Interviewer: The target is a bacterial DUF6398 domain-containing protein, with this sequence: MGNSVPKEMRQYYDVIGQIITVFCEKYLDKEYEELCLKALAKLCRKRPSPLLKGRPYTWAAGIVYAVGTANFIFDRANKYYISAADLADAFEVSKSTASSKAAEIKKMLKIDVFNGEWIVPSEMESNPMIWMVEVNGLAMDARRLPLEYQQICYEKGLIPYVPALKEKD

The starting minibinder is: SFIKSLIEYNIKKVVKNGVDEKLAKEKLNELAKLIAEGGEDIDEEDVEELLEEVDDSEKLREAVESIVSVVRFLGKHKAMSNN

The predicted pose of the binder on its target:
């Protein structure tokens, strides 16, 4: 839940985390940083942790690439648009290395466009993919469902919050 | 470079936490020079001397220690990389 990590992984978390933080401070924002650090902590908690092999820069690049893909940062319309090649260059790894590592991370953490856990909070309301749920075999937008259905979807982990109960923003 | 960006990030961070901007820039840019001169194996006596110069600023001391820890870790893992 928080960013707790095993003691033996603390230095990995701190160093790879600072690489991520420096990139996010320069090119993205705090929401992306927090999601990427959450991903890093989850990798630290795996047994055995995959972070014990490979270069710190490669892991940092893979994490940002994976979270970035889920948030469409490679789309030219995104306010934080950066090409995948330029992202990889910022971490001094090849595009293919970054992409391959990101694919590993997406699989390990179940990162995809339908998983609202990996969408930055400020973009959740307008995201069309994370609200899609199946009701009697039909894809429906959970935001248009009655409150009771929304609460059930949230309890099942299908949506990131209950839209009908959102007070302000 | 990452080290330059890390230095700049830490300057902003400690200034936000109340450290005098002039002092932060002076000391963290000094650290950047020590890293450039020592490469992967920064001299421990130079680090201790710098830490004494910032002894009265807990936040600046913590920043120096954090940056040194990062540099040493990256040096170790560069040597142990599988290519």
């Amino acid at each position: 839940m928080g960013n707790s990590v095993p003691k033996e992984m603390r230095q990995y978390y701190d160093v790879i985390g600072q690489i991520i933080t420096v990139f996010c401070e320069k090119y993205l924002d705090k929401e992306y940083e927090e999601l990427c650090l959450k991903a890093l902590a989850k990798l630290c908690r795996k047994r055995p942790s995959p972070l014990l092999k490979g270069r710190p820069y490669t892991w940092a690049a893979g994490i940002v690439y994976a979270v970035g893909t889920a948030n469409f940062i490679f789309d030219r319309a995104n306010k934080y648009y950066i090409s995948a090649a330029d992202l990889a260059d910022a971490f001094e790894v090849s595009k293919s290395t970054a992409s391959s590592k990101a694919a590993e991370i997406k699989k390990m953490l179940k990162i995809d466009v339908f998983n609202g856990e990996w969408i930055v909070p400020s973009e959740m309301e307008s995201n069309p993919m994370i609200w899609m749920v199946e009701v009697n075999g039909l894809a429906m937008d959970a935001r248009r469902l009655p409150l009771e259905y929304q609460q059930i979807c949230y309890e099942k982990g299908l949506i990131p919050y209950v839209p009908a109960l959102k007070e302000k923003d | 470079s990452f080290i330059k960006s890390l230095i700049e990030y830490n300057i902003k961070k400690v200034v936000k936490n109340g450290v005098d901007e002039k002092l932060a820039k002076e000391k963290l840019n000094e650290l950047a020079k020590l890293i450039a001169e020592g490469g992967e194996d920064i001299d421990e006596e130079d680090v201790e001397e710098l830490l004494e110069e910032v002894d009265d600023s807990e936040k600046l001391r913590e920043a120096v220690e954090s940056i040194v820890s990062v540099v040493r870790f990256l040096g170790k893992h560069k040597a142990m990389s599988n290519n």

Designer: Every structure and binding outcome here is predicted by computation, and none is measured.

Interviewer: The first round changes the binder by M80E. What happens?

Designer: The predicted effect is positive, and this becomes the parent sequence. M80, on the binder's fourth helix, has no steady contact with the target, and E80 only grazes target G54. Glutamate may suit an exposed position better than oily methionine, but so faint a contact does not explain the gain.

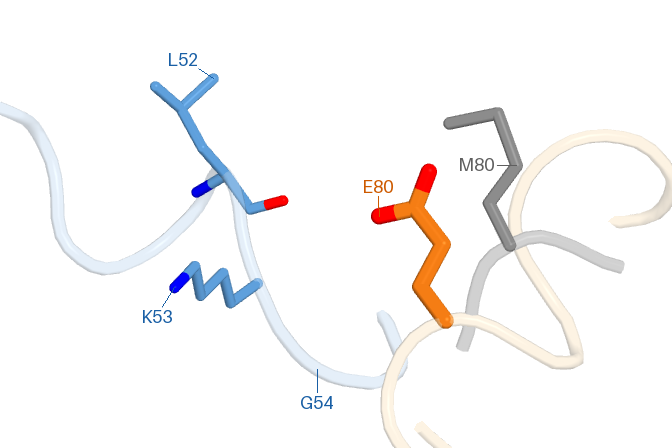
M80E near target L52, K53 and G54, with the old binder laid onto the new pose, the old side chain gray, the new one orange and target residues blue. In every panel, a dashed line is a polar contact in that particular model; the discussion ignores those that don't recur across predictions.

Interviewer: What about V70W, on the same helix?

Designer: It is expected to be a much weaker binder. V70 rests against target V15, whereas the tryptophan variant has no reliable placement on the target. The likely reason is size: a double ring needs far more room than valine.

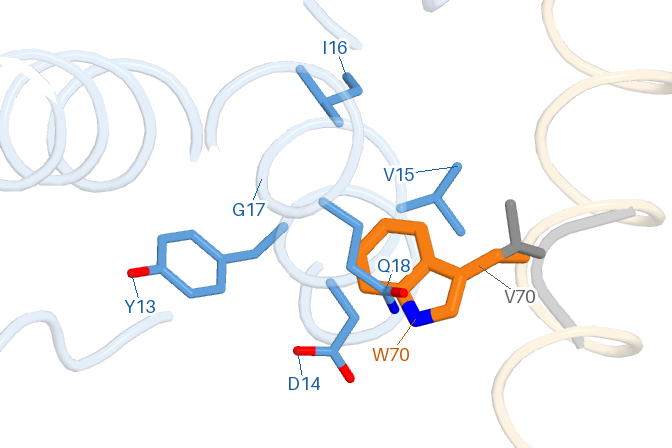
V70W beside target Y13 through Q18, with the variant laid onto the parent's pose.

Interviewer: How does S5F+E80D+S81Y fare?

Designer: It comes out far behind in the prediction, with no dependable docking. In the parent sequence, S5 on the first helix brushes target V22, E80 brushes target G54, and S81 brushes both G54 and R55. Aromatic rings in place of small serines could crowd these edges, but the changes cannot be judged separately.

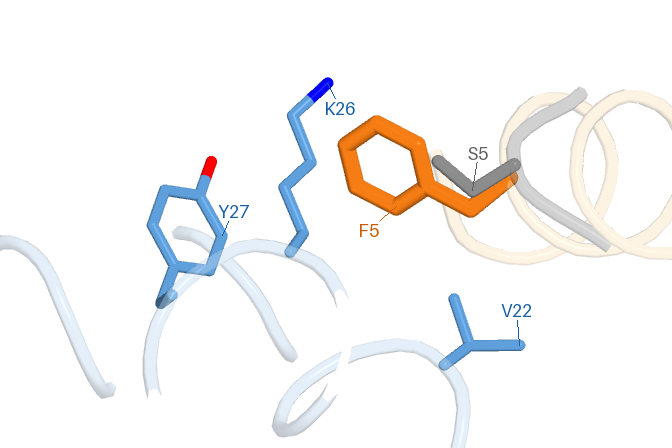
S5F with target V22, K26 and Y27.

Interviewer: And L6N, on the first helix?

Designer: The predicted effect is negative. L6 lightly touches target Q18 and V22, while N6 hydrogen-bonds to Q18 and packs against V22. Elsewhere, though, binder H77 loses its packing on target P56. That loss, or asparagine's poorer fit to a helix, may outweigh the new bond. The parent sequence stays.

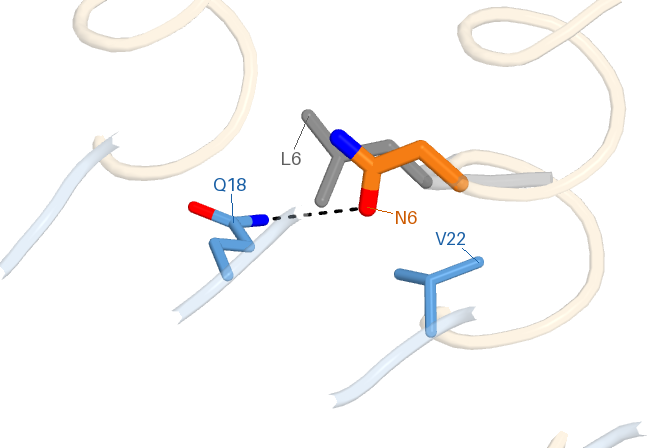
L6N with target Q18 and V22.

Interviewer: What does Y9H+K12E+L74A+E80L do?

Designer: That variant falls far behind in the prediction, and its position on the target is uncertain. Binder Y9 normally covers target T21, V22 and E25, and binder L74 sits against V15, P56 and Y57, so shrinking both probably costs packing. K12E also puts an acid near target E25, and E80L removes the glutamate by target G54. Any of these could contribute.

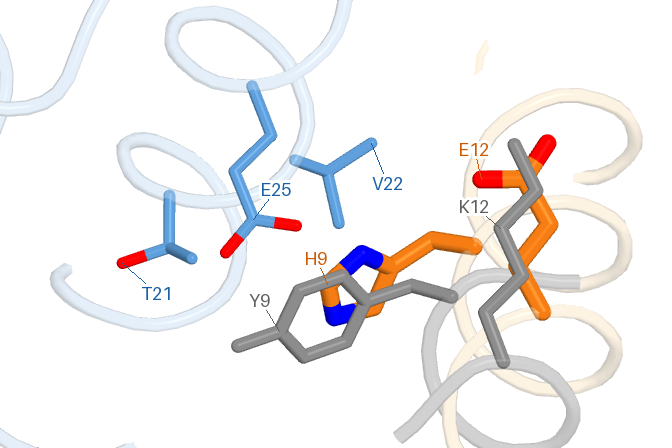
Y9H and K12E with target T21, V22 and E25.

Interviewer: Next is L6R+F73N+E80Q.

Designer: A much weaker binder is expected, and no convincing complex forms. L6 and E80 touch the target only lightly, but binder F73 lies against target Q11, Y12, V15 and P56. A small polar asparagine would leave much of that patch uncovered. That is a plausible cause, though it is not isolated here.

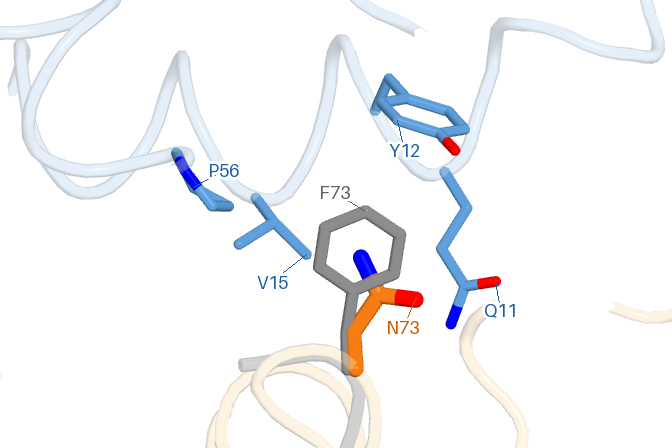
F73N with target Q11, Y12, V15 and P56, the variant laid onto the parent's pose.

Interviewer: Where does F2W+L74R land?

Designer: Far behind the parent sequence in the prediction, without a trustworthy pose. Binder F2 nestles against target I19, V22 and Y57, and L74 against V15, P56 and Y57. Both sites are largely hydrophobic. Arginine would bring a charge into one, and tryptophan might overfill the other.

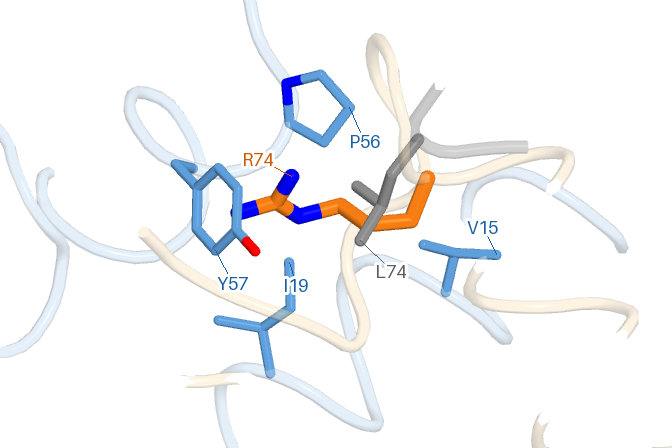
L74R with target V15, I19, P56 and Y57, the variant laid onto the parent's pose.

Interviewer: What about F73W alone?

Designer: The predicted effect is strongly negative. Phenylalanine's contacts with target Q11, Y12, V15 and P56 give way to a complex that cannot be modelled with confidence. Since tryptophan is also aromatic, I infer that the site depends on the size and shape of the ring.

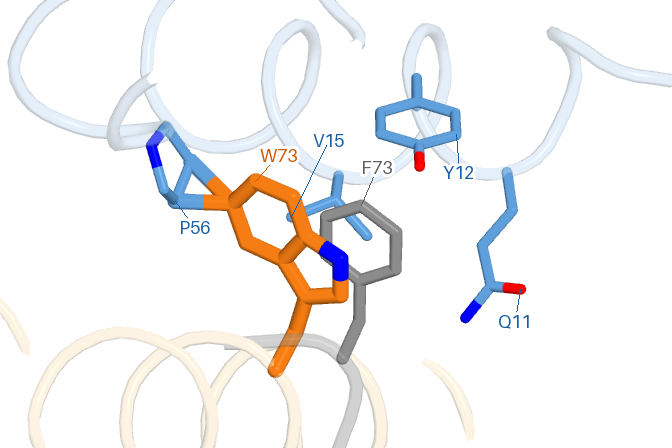
F73W with target Q11, Y12, V15 and P56.

Interviewer: This round combines Y9K+F73E+L74P+H77F.

Designer: It is expected to be a far weaker binder, with no settled pose. Charged residues replace the rings at binder positions 9 and 73, and proline at 74 is likely to distort the fourth helix. Binder H77 packs on target Y12 and P56 and hydrogen-bonds to Y12, a bond that phenylalanine's side chain cannot make. The blame cannot be divided among them.

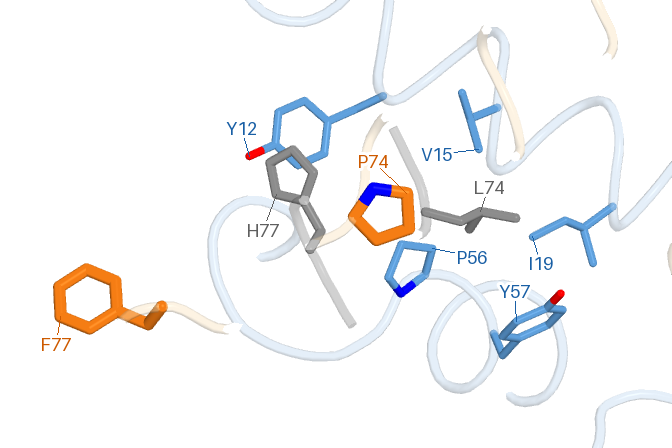
L74P and H77F with target Y12, V15, I19, P56 and Y57, the variant laid onto the parent's pose.

Interviewer: And F2N+Y9F+V70F?

Designer: The prediction puts it far behind and finds no reliable binding arrangement. F2N removes the ring lying on target I19, V22 and Y57, and Y9F removes the hydroxyl from the ring beside target T21 and E25. V70F adds bulk against target V15, which fits the crowding suspected with tryptophan, though the other changes may matter too.

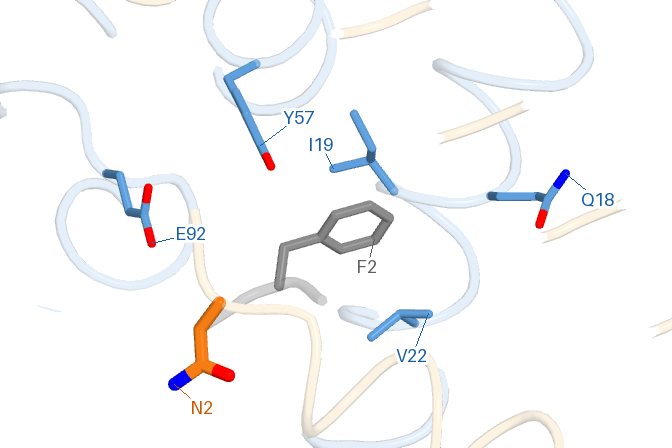
F2N with target Q18, I19, V22, Y57 and E92, the variant laid onto the parent's pose.

Interviewer: What comes of S69N+V70A?

Designer: It comes out ahead in the prediction and becomes the parent sequence. N69 grazes target Q11 just as serine does, A70 keeps the packing on target V15, and binder S81 now packs against target R55. Alanine is small and favors helices, so it may let this helix settle closer, but the credit belongs to the pair.

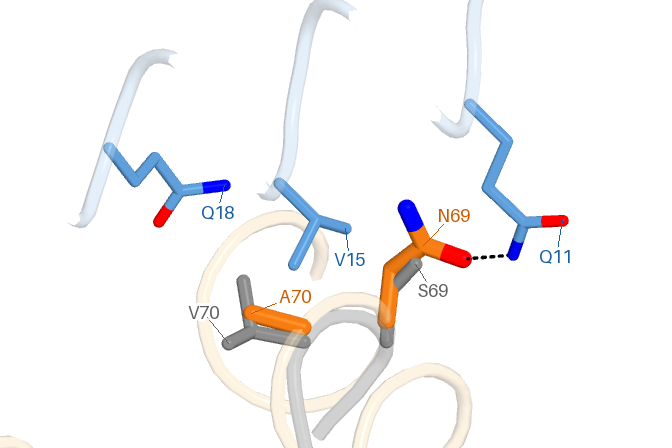
V70A and S69N with target Q11, V15 and Q18.

Interviewer: Then N69H?

Designer: This is expected to be a weaker binder, so asparagine stays. Histidine packs against target Q11, which asparagine only skims. More contact need not mean a better fit, and the contacts alone leave this loss unexplained.

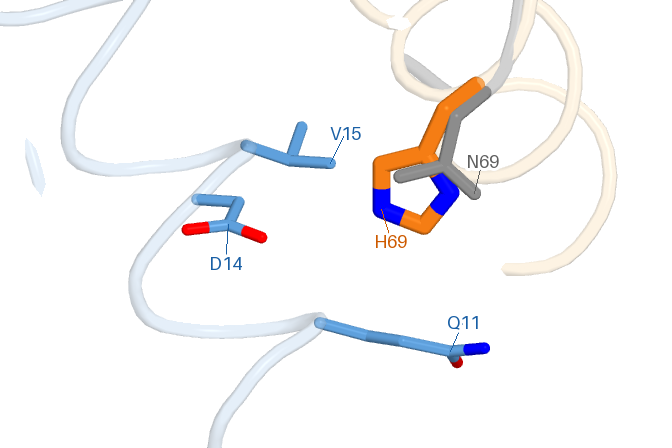
N69H with target Q11, D14 and V15.

Interviewer: How about Y9F+K12R+S66D+A70R?

Designer: The predicted effect is heavily negative, and the docking becomes unreliable. Y9F and K12R are conservative changes near target E25. S66D replaces a serine that hydrogen-bonds to target Q18, and A70R pushes a long charged side chain toward target V15. Crowding at binder position 70 is again plausible, though unproven in this combination.

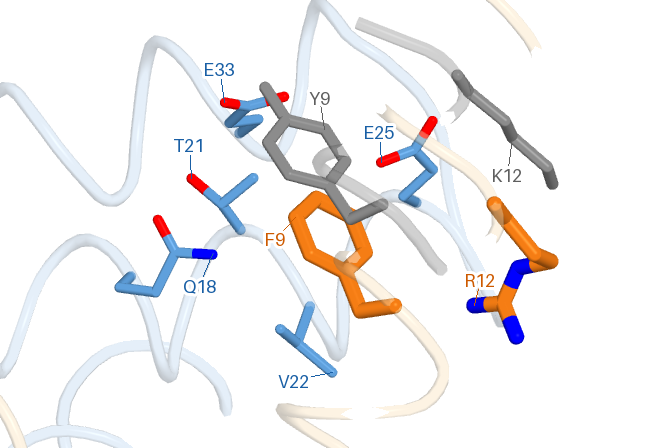
Y9F and K12R with target Q18, T21, V22, E25 and E33.

Interviewer: What is the result for S5E+E49K+D55K?

Designer: A stronger binder is expected, and all three changes enter the parent sequence. Where S5 barely reaches target V22, E5 packs against it and forms a salt bridge with target K26. Glutamate has the length and charge to serve both neighbors. Binder positions 49, on the third helix, and 55, in a loop, make no steady target contact before or after. The salt bridge is the likeliest explanation, although the charge reversals could also contribute.

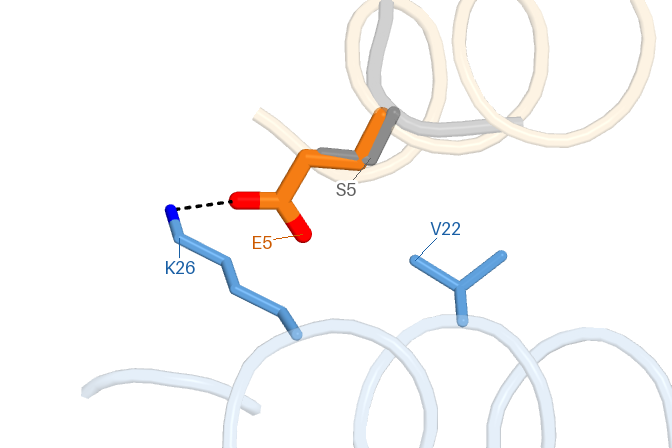
S5E with target V22 and K26.

Interviewer: And F2M?

Designer: It comes out about level in the prediction, so F2 stays. Methionine keeps the packing on target I19, V22 and Y57, gives up Q18, and adds F91 and a backbone hydrogen bond to E92. Binder L74 gains target I19, but E5 loses its packing on target V22, and L6 loses its packing on Q18. The gains and losses seem to cancel.

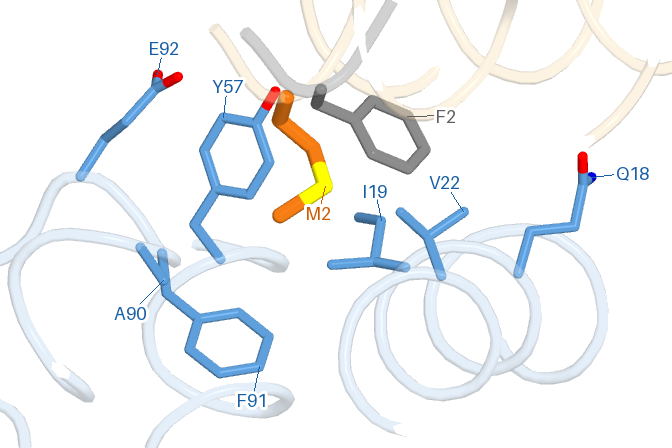
F2M with target Q18, I19, V22, Y57, A90, F91 and E92.

Interviewer: What does V14A do in the binder's first helix?

Designer: The predicted effect is essentially neutral, and the parent sequence is unchanged. Neither valine nor alanine makes steady contact with the target there, which probably explains the indifference.

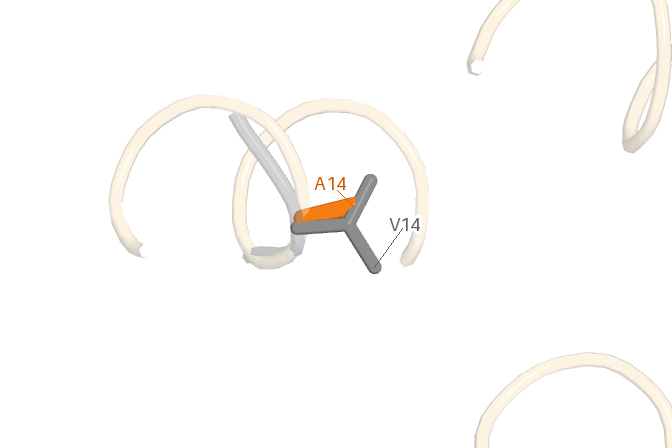
V14A, with no target residue close enough to be drawn.

Interviewer: And L6Y+V14A+E45K+K59E?

Designer: This comes out ahead in the prediction, and the whole set is kept. Y6 preserves leucine's packing on target Q18 and V22 and adds a hydrogen bond to Q18. Unlike asparagine, tyrosine offers a broad nonpolar surface along with its polar group. Binder positions 14, 45 and 59 have no steady target contact in either version, and V14A alone is neutral. That points to L6Y, without excluding the two charge reversals.

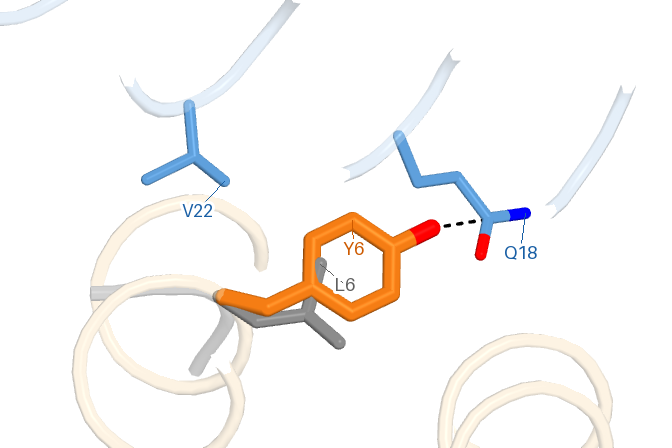
L6Y with target Q18 and V22.

Interviewer: Which design is best overall?

Designer: That last one, carrying S5E+L6Y+V14A+E45K+E49K+D55K+K59E+S69N+V70A+M80E. It is expected to be a much stronger binder than the starting design, and its interface is modelled with confidence. Its sequence is: SFIKEYIEYNIKKAVKNGVDEKLAKEKLNELAKLIAEGGEDIDEKDVEKLLEEVKDSEELREAVESIVNAVRFLGKHKAESNN

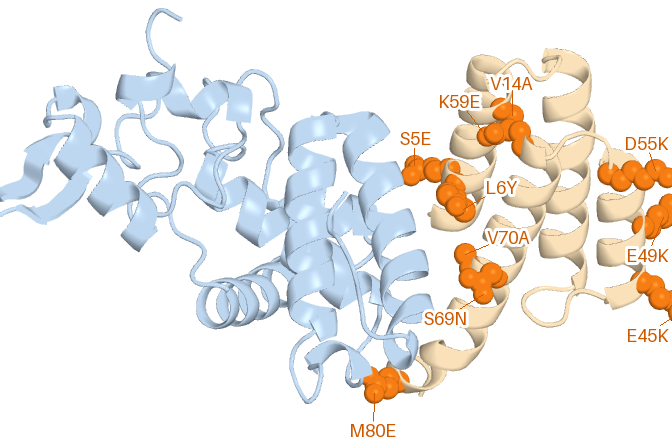
The whole final complex, with the target pale blue, the binder pale orange and side chains that differ from the start as orange spheres.

Interviewer: So what does this target want from a binder?

Designer: The predictions favor two helices presenting a closely fitted hydrophobic surface with polar partners around it. On the binder's first helix, position 2 suits phenylalanine or methionine against target I19, V22 and Y57. Glutamate at 5 pairs with target K26, tyrosine at 6 both packs and hydrogen-bonds at target Q18, and Y9 covers target T21 and E25.

On the fourth helix, they favor a small residue such as alanine at 70 against target V15, phenylalanine at 73 over Q11, Y12, V15 and P56, and leucine at 74 against V15, P56 and Y57. In the final model, binder S66, N69 and H77 hydrogen-bond to target Q18, Q11 and Y12 respectively. Glutamate is preferred to methionine at 80.

The clearest things to avoid are tryptophan at binder position 70 or 73, followed by asparagine at 6 and histidine at 69. Charged or small polar residues at 2, 73 and 74 also look unfavorable, as does replacing Y9, but that evidence comes only from combined changes.